A nanobody against an ABM domain-containing protein

Target, an ABM domain-containing protein from Candidatus Heimdallarchaeota archaeon LC_3: MVHITISYSVEDYDKWNSTFNFHSETRKKAGCLSATVYVNPDDRNSLNILFEWDSKENFNKFLSNPELKEGMAKSGLTSQPTIKFWDLHKE

Starting nanobody (VHH): DVQLVESGGGLVQPGGSLRLSCAASESILALYNMAWYRQGPGEQRELVAVITFFDTTKYADSVKGRFTISRDNAKNMVYLLMSNLRPEDTAVYYCNRENSEPWGQGTQVTVSS

The predicted pose of the binder on its target:
């Protein structure tokens, strides 16, 4: 299991949100376990999405799907995404 | 870490053509602006061409009309097609995520009669 944040800006949150939710089953089928969307309280079009994926391999495989990039562009991204990998802090 | 490996360089005569390739170790490449840079002997690295996340392209004035950047996200590849090469195009060429460390080894292009 890997924890991933993806951050980017969009032109219109509601347009992006509709597209993002439309693809939730596609992400789940590819190995996405959860997705939590955060917005900047001072700018709702600035997003940070926390993902859990079953593996880094499946995440990378999902990124290779050409339909993903096309879907992200159609959802109104205005910036290049920033992707970071995290470990869950546990005792 | 994503590793980028440049290839396709070589010795060519003026007016010749080469296609450079940049292979990525991971699929994340599709989500970044990608660029080719070059560094001649004793010179600073300069931007040659960019292909953006949105698939628009930009070129340095010195190569516009002669070089074409492209990518194949399914293969995790970025290309630079170089045509009508000149001696001043002699350099080590680097593929990169817009001036991001670390840099690869690059691929040498030498244009000489």
């Amino acid at each position: 299991m890997v924890h991933i944040t993806i951050s980017y800006s969009v032109e219109d949150y509601d347009k992006w949100n509709s597209t993002f939710n439309f693809h939730s089953e596609t992400r789940k089928k590819a190995g996405c376990l959860s997705a939590t969307v955060y917005v900047n309280p001072d700018d709702r079009n600035s997003l940070n999405i926390l993902f859990e994926w079953d593996s880094k391999e499946n995440f990378n495989k999902f990124l290779s799907n050409p339909e993903l990039k096309e879907g992200m562009a159609k959802s109104g991204l205005t910036s290049q995404p920033t992707i970071k990998f995290w470990d869950l802090h546990k005792e | 870490d994503v590793q980028l490996v440049e290839s396709g360089g070589g010795l060519v005569q003026p007016g010749g053509s080469l296609r450079l390739s940049c292979a990525a170790s991971e699929s994340i490449l599709a989500l970044y602006n990608m660029a080719w840079y070059r560094q001649g002997p004793g010179e600073q690295r300069e931007l040659v061409a960019v292909i953006t996340f949105f698939d628009t392209t930009k070129y340095a004035d010195s190569v516009k009309g002669r070089f074409t950047i492209s990518r194949d996200n399914a293969k995790n590849m970025v290309y630079l097609l170089m045509s009508n090469l000149r001696p001043e195009d002699t350099a080590v060429y680097y593929c990169n995520r817009e001036n991001s460390e670390p840099w690869g080894q690059g691929t040498q292009v030498t244009v000489s009669s």

The site comprised helical residues K56, N60, L63, S64, L68, K69, M72 and A73, strand residues I6, I83 and F85, and loop residues L77, S79, Q80 and P81 of the target. Numbering is sequential along each chain, rather than by an antibody scheme. All structures and binding outcomes were computational estimates, and none was measured.

Every mutation was made in the nanobody. Each mutant was compared with the working design, the best sequence up to that point. This was initially the starting nanobody, which could not be placed reliably on the target.

1. S27->Y, F53->W and F54->Y were assessed together, and the mutant was predicted to underperform the working design. Larger aromatic side chains in CDR1 and CDR2 left the binding mode unresolved, so no contacts could explain the decline.

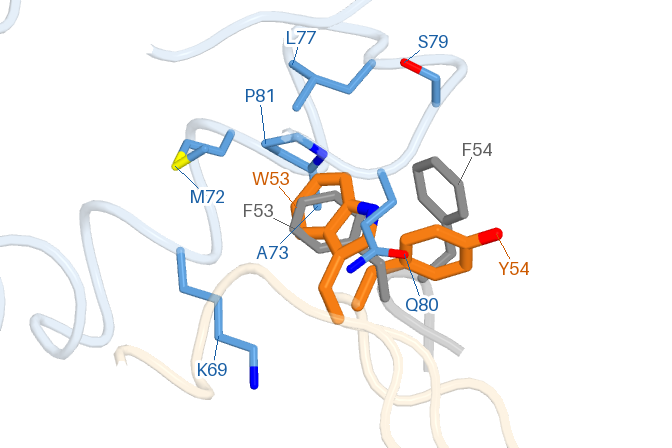
F53->W and F54->Y with target K69, M72, A73, L77 and Q80, showing old side chains in gray, new ones in orange and target residues in blue. These views use one predicted model apiece and draw its polar contacts as dashes; the text goes by what most predictions agree on, which may be fewer bonds.

2. With Y32->F and D55->G installed, the nanobody was predicted to be an inferior binder. CDR1 lost a hydroxyl and CDR2 a negative charge, but the placement remained too uncertain to connect either to the result.

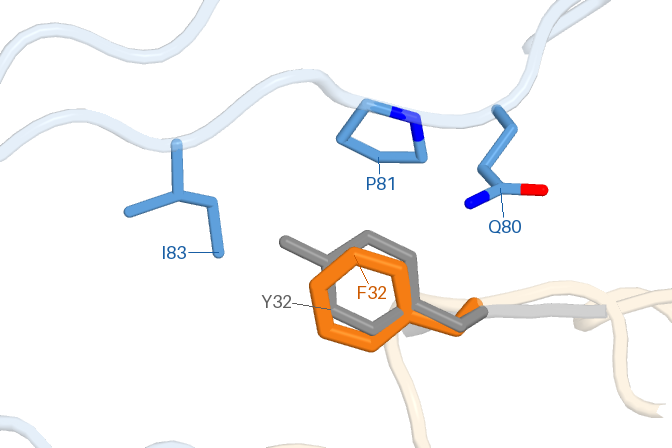
Y32->F with target Q80, P81 and I83.

3. In a word, the prediction for I28->W with F53->N was worse. Adding a bulky ring to CDR1 and replacing one in CDR2 with a small amide again gave no dependable model to interpret.

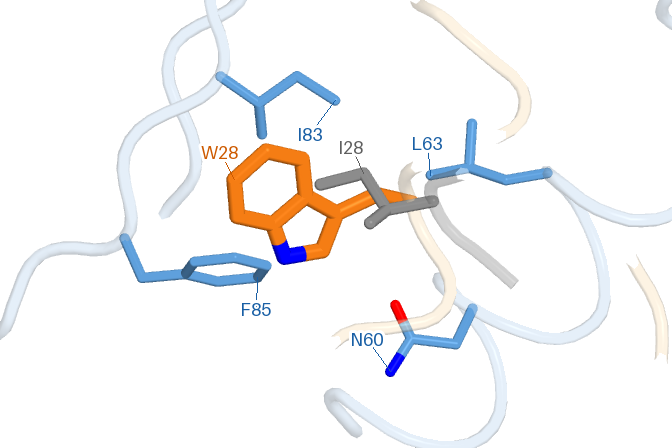
I28->W with target N60, L63, I83 and F85.

4. F53->R with F54->I strengthened predicted binding, and a well-defined complex emerged. In CDR2, R53 lay against target M72 and L77 and hydrogen-bonded to Q80 and the backbone of S79. I54 rested on target K69, M72 and A73. Arginine plausibly suited this boundary between helix and loop because its hydrocarbon stem can cover nonpolar residues while its tip donates hydrogen bonds. Neither mutation was tested alone, and both entered the working design.

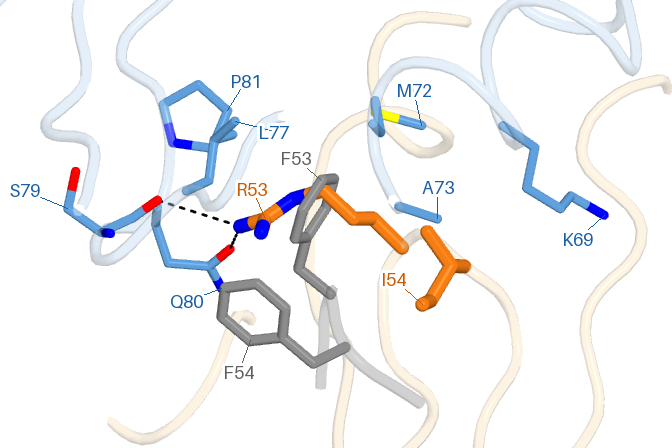
F53->R and F54->I with target K69, M72, A73, L77, S79 and Q80.

5. With N33->T and E98->Q, the nanobody ranked far below the working design in predicted binding. N33 in CDR1 had lain against target Q80 and made a backbone hydrogen bond to it, while E98 in CDR3 had only grazed that residue. The mutant lost its defined placement, possibly because the surroundings of Q80 were disturbed.

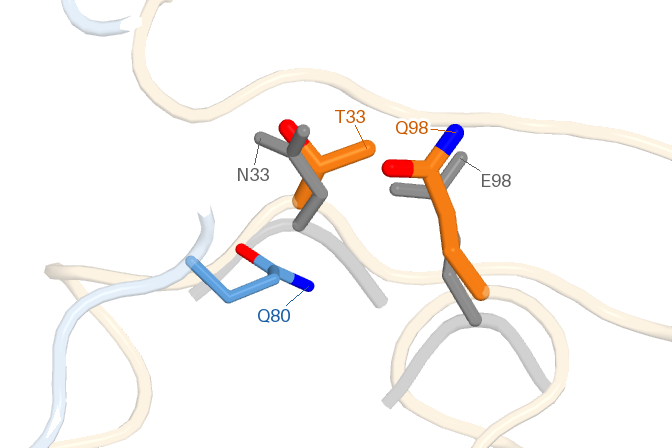
N33->T and E98->Q with target Q80.

6. When I28->Y and Y32->L were assessed in CDR1, the mutant was predicted to outperform the working design. I28 had contacted target F59, L63, I83 and F85, whereas Y28 kept only the strand residues I83 and F85. Y32 had rested on target P81 and I83, which L32 merely brushed, along with Q80. A ring may have suited the nonpolar strand surface at position 28, but the reduced contacts did not explain the gain. Both mutations were kept.

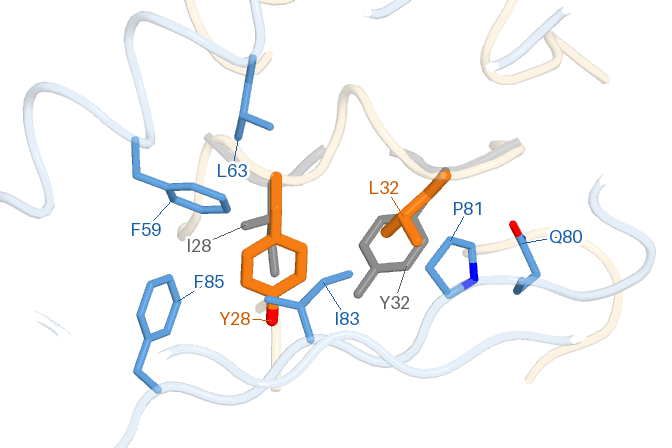
I28->Y and Y32->L with target F59, L63, P81, I83 and F85.

7. Once E26->F and R53->H were installed, the nanobody was expected to be a poorer binder. E26 in CDR1 had formed a salt bridge with target K56, whereas F26 found no stable partner. The shorter H53 kept target M72 but lost L77 and the hydrogen bonds to S79 and Q80. Nanobody I54 also lost contact with target K69. Losses in either loop could have accounted for the decline.

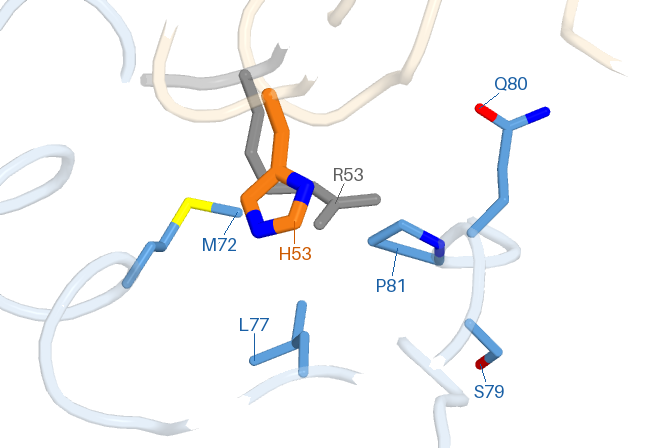
R53->H with target M72, L77, S79 and Q80.

8. The computed verdict on S27->H, L29->I and S100->A was far better. S27 had touched and hydrogen-bonded to target N60, and H27 kept the contact without the bond. Positions 29 in CDR1 and 100 in CDR3 had no persistent target contact before or after. Nanobody L32, however, settled against target P81. A subtle adjustment of CDR1 was possible, although the contacts did not account for so large a gain. All three mutations were carried forward.

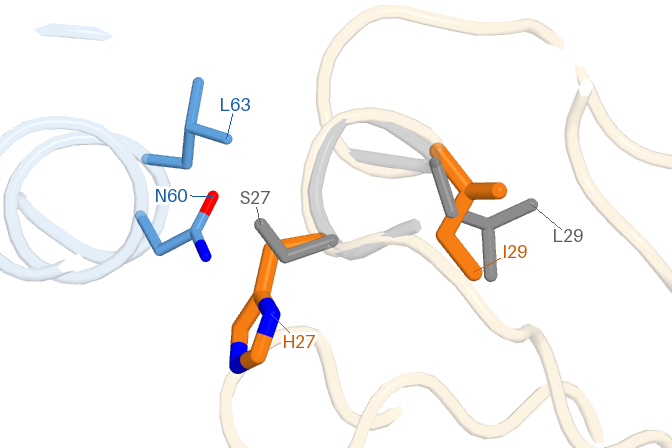
S27->H and L29->I with target N60 and L63.

9. The reversions H27->S, Y28->I and R53->F greatly weakened predicted binding. S27 still touched target N60, but I28 held only F85, losing I83. F53 spread over target M72, L77, S79, Q80 and P81 and made a backbone hydrogen bond to K69, but lacked arginine's bonds to S79 and Q80. Nanobody A30 also gained a backbone bond to K69. Meanwhile, nanobody L32 left target P81, I54 left K69, and framework R71 came close to the like-charged K69. Broader contact at position 53 evidently did not offset the other changes.

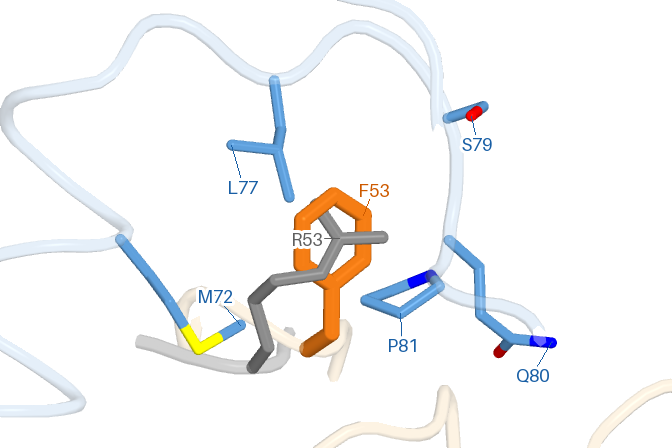
R53->F with target M72, L77, S79, Q80 and P81.

10. With L31->A and R97->K, predicted binding fell far below that of the working design, and the placement became unreliable. L31 in CDR1 had spanned target L63, M72 and I83, a hydrophobic patch that alanine was probably too short to fill. R97 in CDR3 had only skimmed target Q80, making L31->A the likelier, though unproven, cause.

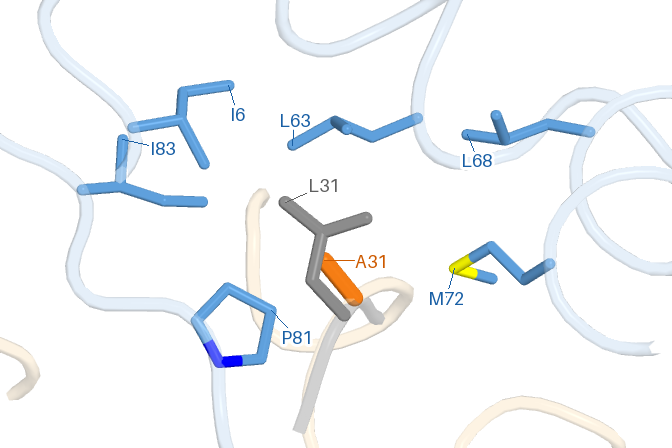
L31->A with target I6, L63, L68, M72 and I83.

11. Assessed together, H27->Y and D55->Q were predicted to underperform the working design by a wide margin. H27 had rested on target N60, and D55 in CDR2 had formed a salt bridge with target K69. No credible binding mode remained. Neutral glutamine could not preserve the charge pair, and the larger tyrosine may also have fitted poorly.

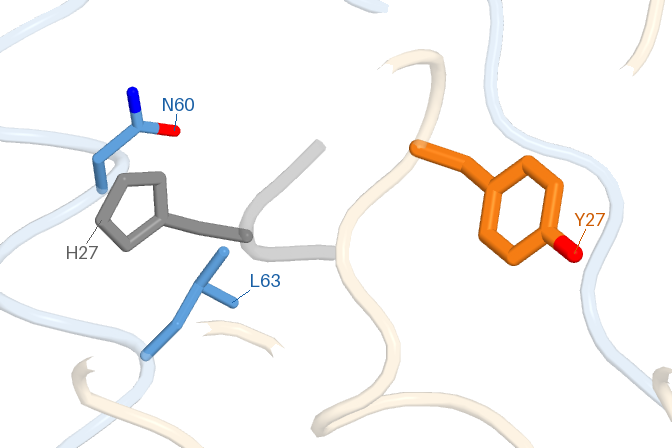
H27->Y with target N60 and L63, the mutant overlaid on the earlier design's pose.

12. With H27->L, N33->L and R53->M installed, the nanobody was modelled as a much inferior binder, with no settled position. The original residues had engaged target N60, Q80 and the surface from M72 to Q80, respectively. All three replacements were nonpolar. Methionine could mimic the stem of arginine but not its hydrogen-bonding tip, which may have contributed.

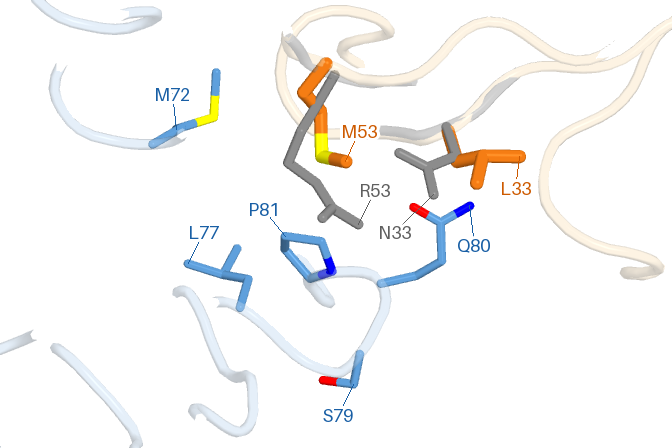
R53->M and N33->L with target M72, L77, S79 and Q80, the mutant superposed on the earlier design's pose.

13. In short, the prediction for L32->Q with N33->Q was far worse. L32 had covered target P81 and N33 had engaged Q80, but the mutant could not be positioned reliably. A polar amide may have been a poor partner for the proline ring, and lengthening residue 33 may have disturbed the fit at Q80.

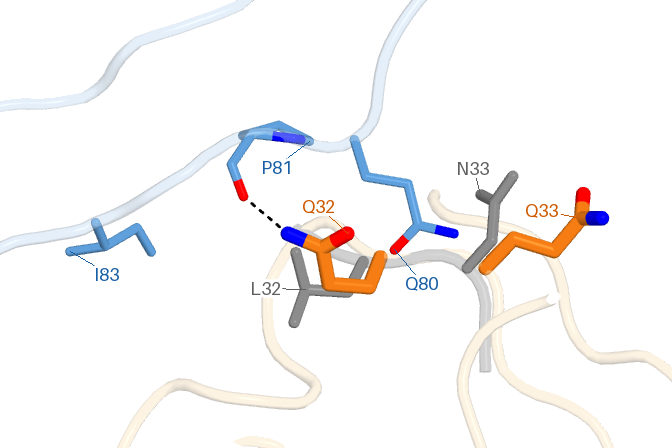
L32->Q and N33->Q with target Q80, P81 and I83.

14. Y28->K, L31->S and R53->S sharply weakened predicted binding and left the complex undefined. Lysine put a charge where tyrosine had covered target I83 and F85. The serines were probably too small and polar to replace L31 against target L63, M72 and I83, or R53 against M72 and L77.

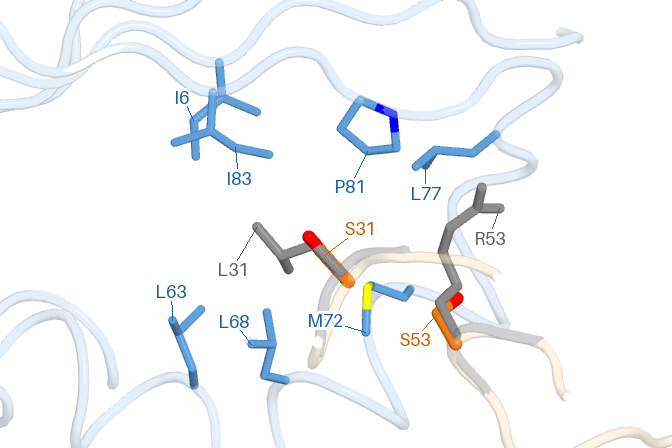
L31->S and R53->S with target L63, M72, L77 and I83, the mutant overlaid on the earlier design's pose.

15. With L31->F and R53->N, the nanobody ranked far beneath the working design as a predicted binder and had no trustworthy placement. Phenylalanine remained hydrophobic but may have crowded the space leucine occupied among target L63, M72 and I83. Asparagine could form hydrogen bonds but probably lacked arginine's reach to target S79 and Q80.

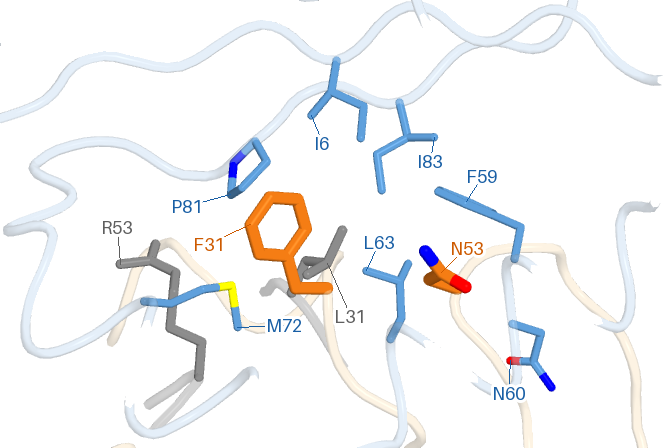
L31->F and R53->N with target L63, M72, P81 and I83.

16. On assessment, N33->L, I54->L and R97->L were predicted to underperform the working design. L33 kept the backbone hydrogen bond to target Q80 but lost the close packing N33 had provided. L54 retained target M72 and A73 but lost K69. L97 gained a backbone bond to Q80, which R97 had only skimmed, and nanobody L32 also came against Q80. These gains apparently did not compensate. The complex stayed defined, so N33->L did not inevitably cause the loss of placement seen in mutant 12.

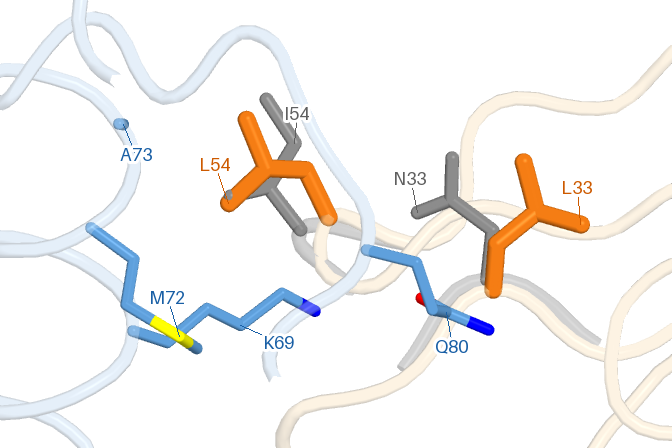
I54->L and N33->L with target K69, M72, A73 and Q80.

17. With E26->I and Y28->M installed, the nanobody was expected to be a far weaker binder, and its placement was uncertain. Isoleucine could not maintain the salt bridge to target K56, and flexible methionine may have covered target I83 and F85 less well than the tyrosine ring.

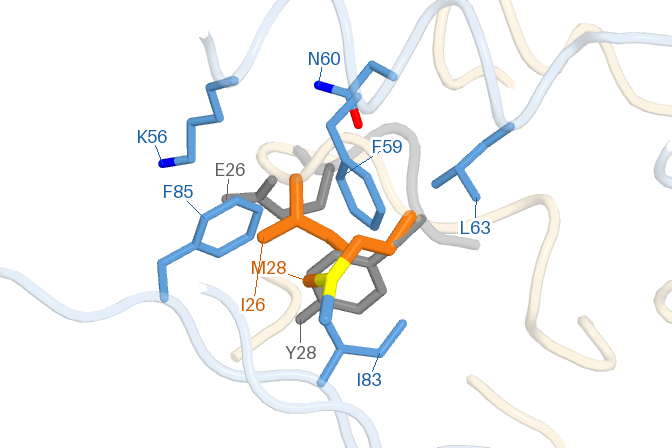
Y28->M and E26->I with target K56, F59, I83 and F85.

Mutant 8 was the best design overall, with a confidently modelled interface and far better predicted binding than the start. It carried S27->H, I28->Y, L29->I, Y32->L, F53->R, F54->I and S100->A.

Final sequence: DVQLVESGGGLVQPGGSLRLSCAASEHYIALLNMAWYRQGPGEQRELVAVITRIDTTKYADSVKGRFTISRDNAKNMVYLLMSNLRPEDTAVYYCNRENAEPWGQGTQVTVSS

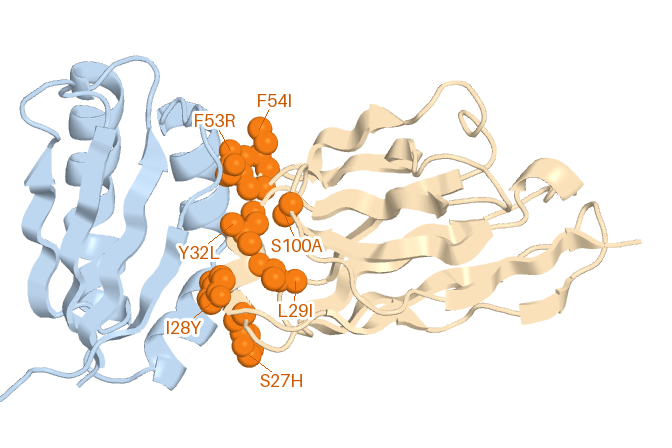
The final complex, with the target in pale blue, the nanobody in pale orange and side chains that differ from the start as orange spheres.

The predictions favored an interface carried by CDR1 and CDR2, although mutations always came in groups, so each individual preference remained an inference. The nonpolar surface was best served by a medium-sized aliphatic L31 against target L63, M72 and I83, with A30 beside L63. Aromatic Y28 covered target I83 and F85, L32 covered P81, and branched I54 lay along K69, M72 and A73.

Around this core, the predictions favored a long hydrogen-bond donor, R53, crossing target M72 and L77 to reach S79 and Q80. They also favored compact polar residues, N33 at target Q80 and H27 at N60, and acidic E26 and D55 opposite target K56 and K69. Changes to avoid, on this evidence, were shrinking or enlarging L31, replacing R53 or N33, removing either acidic residue, and putting charged or polar replacements against the hydrophobic patches.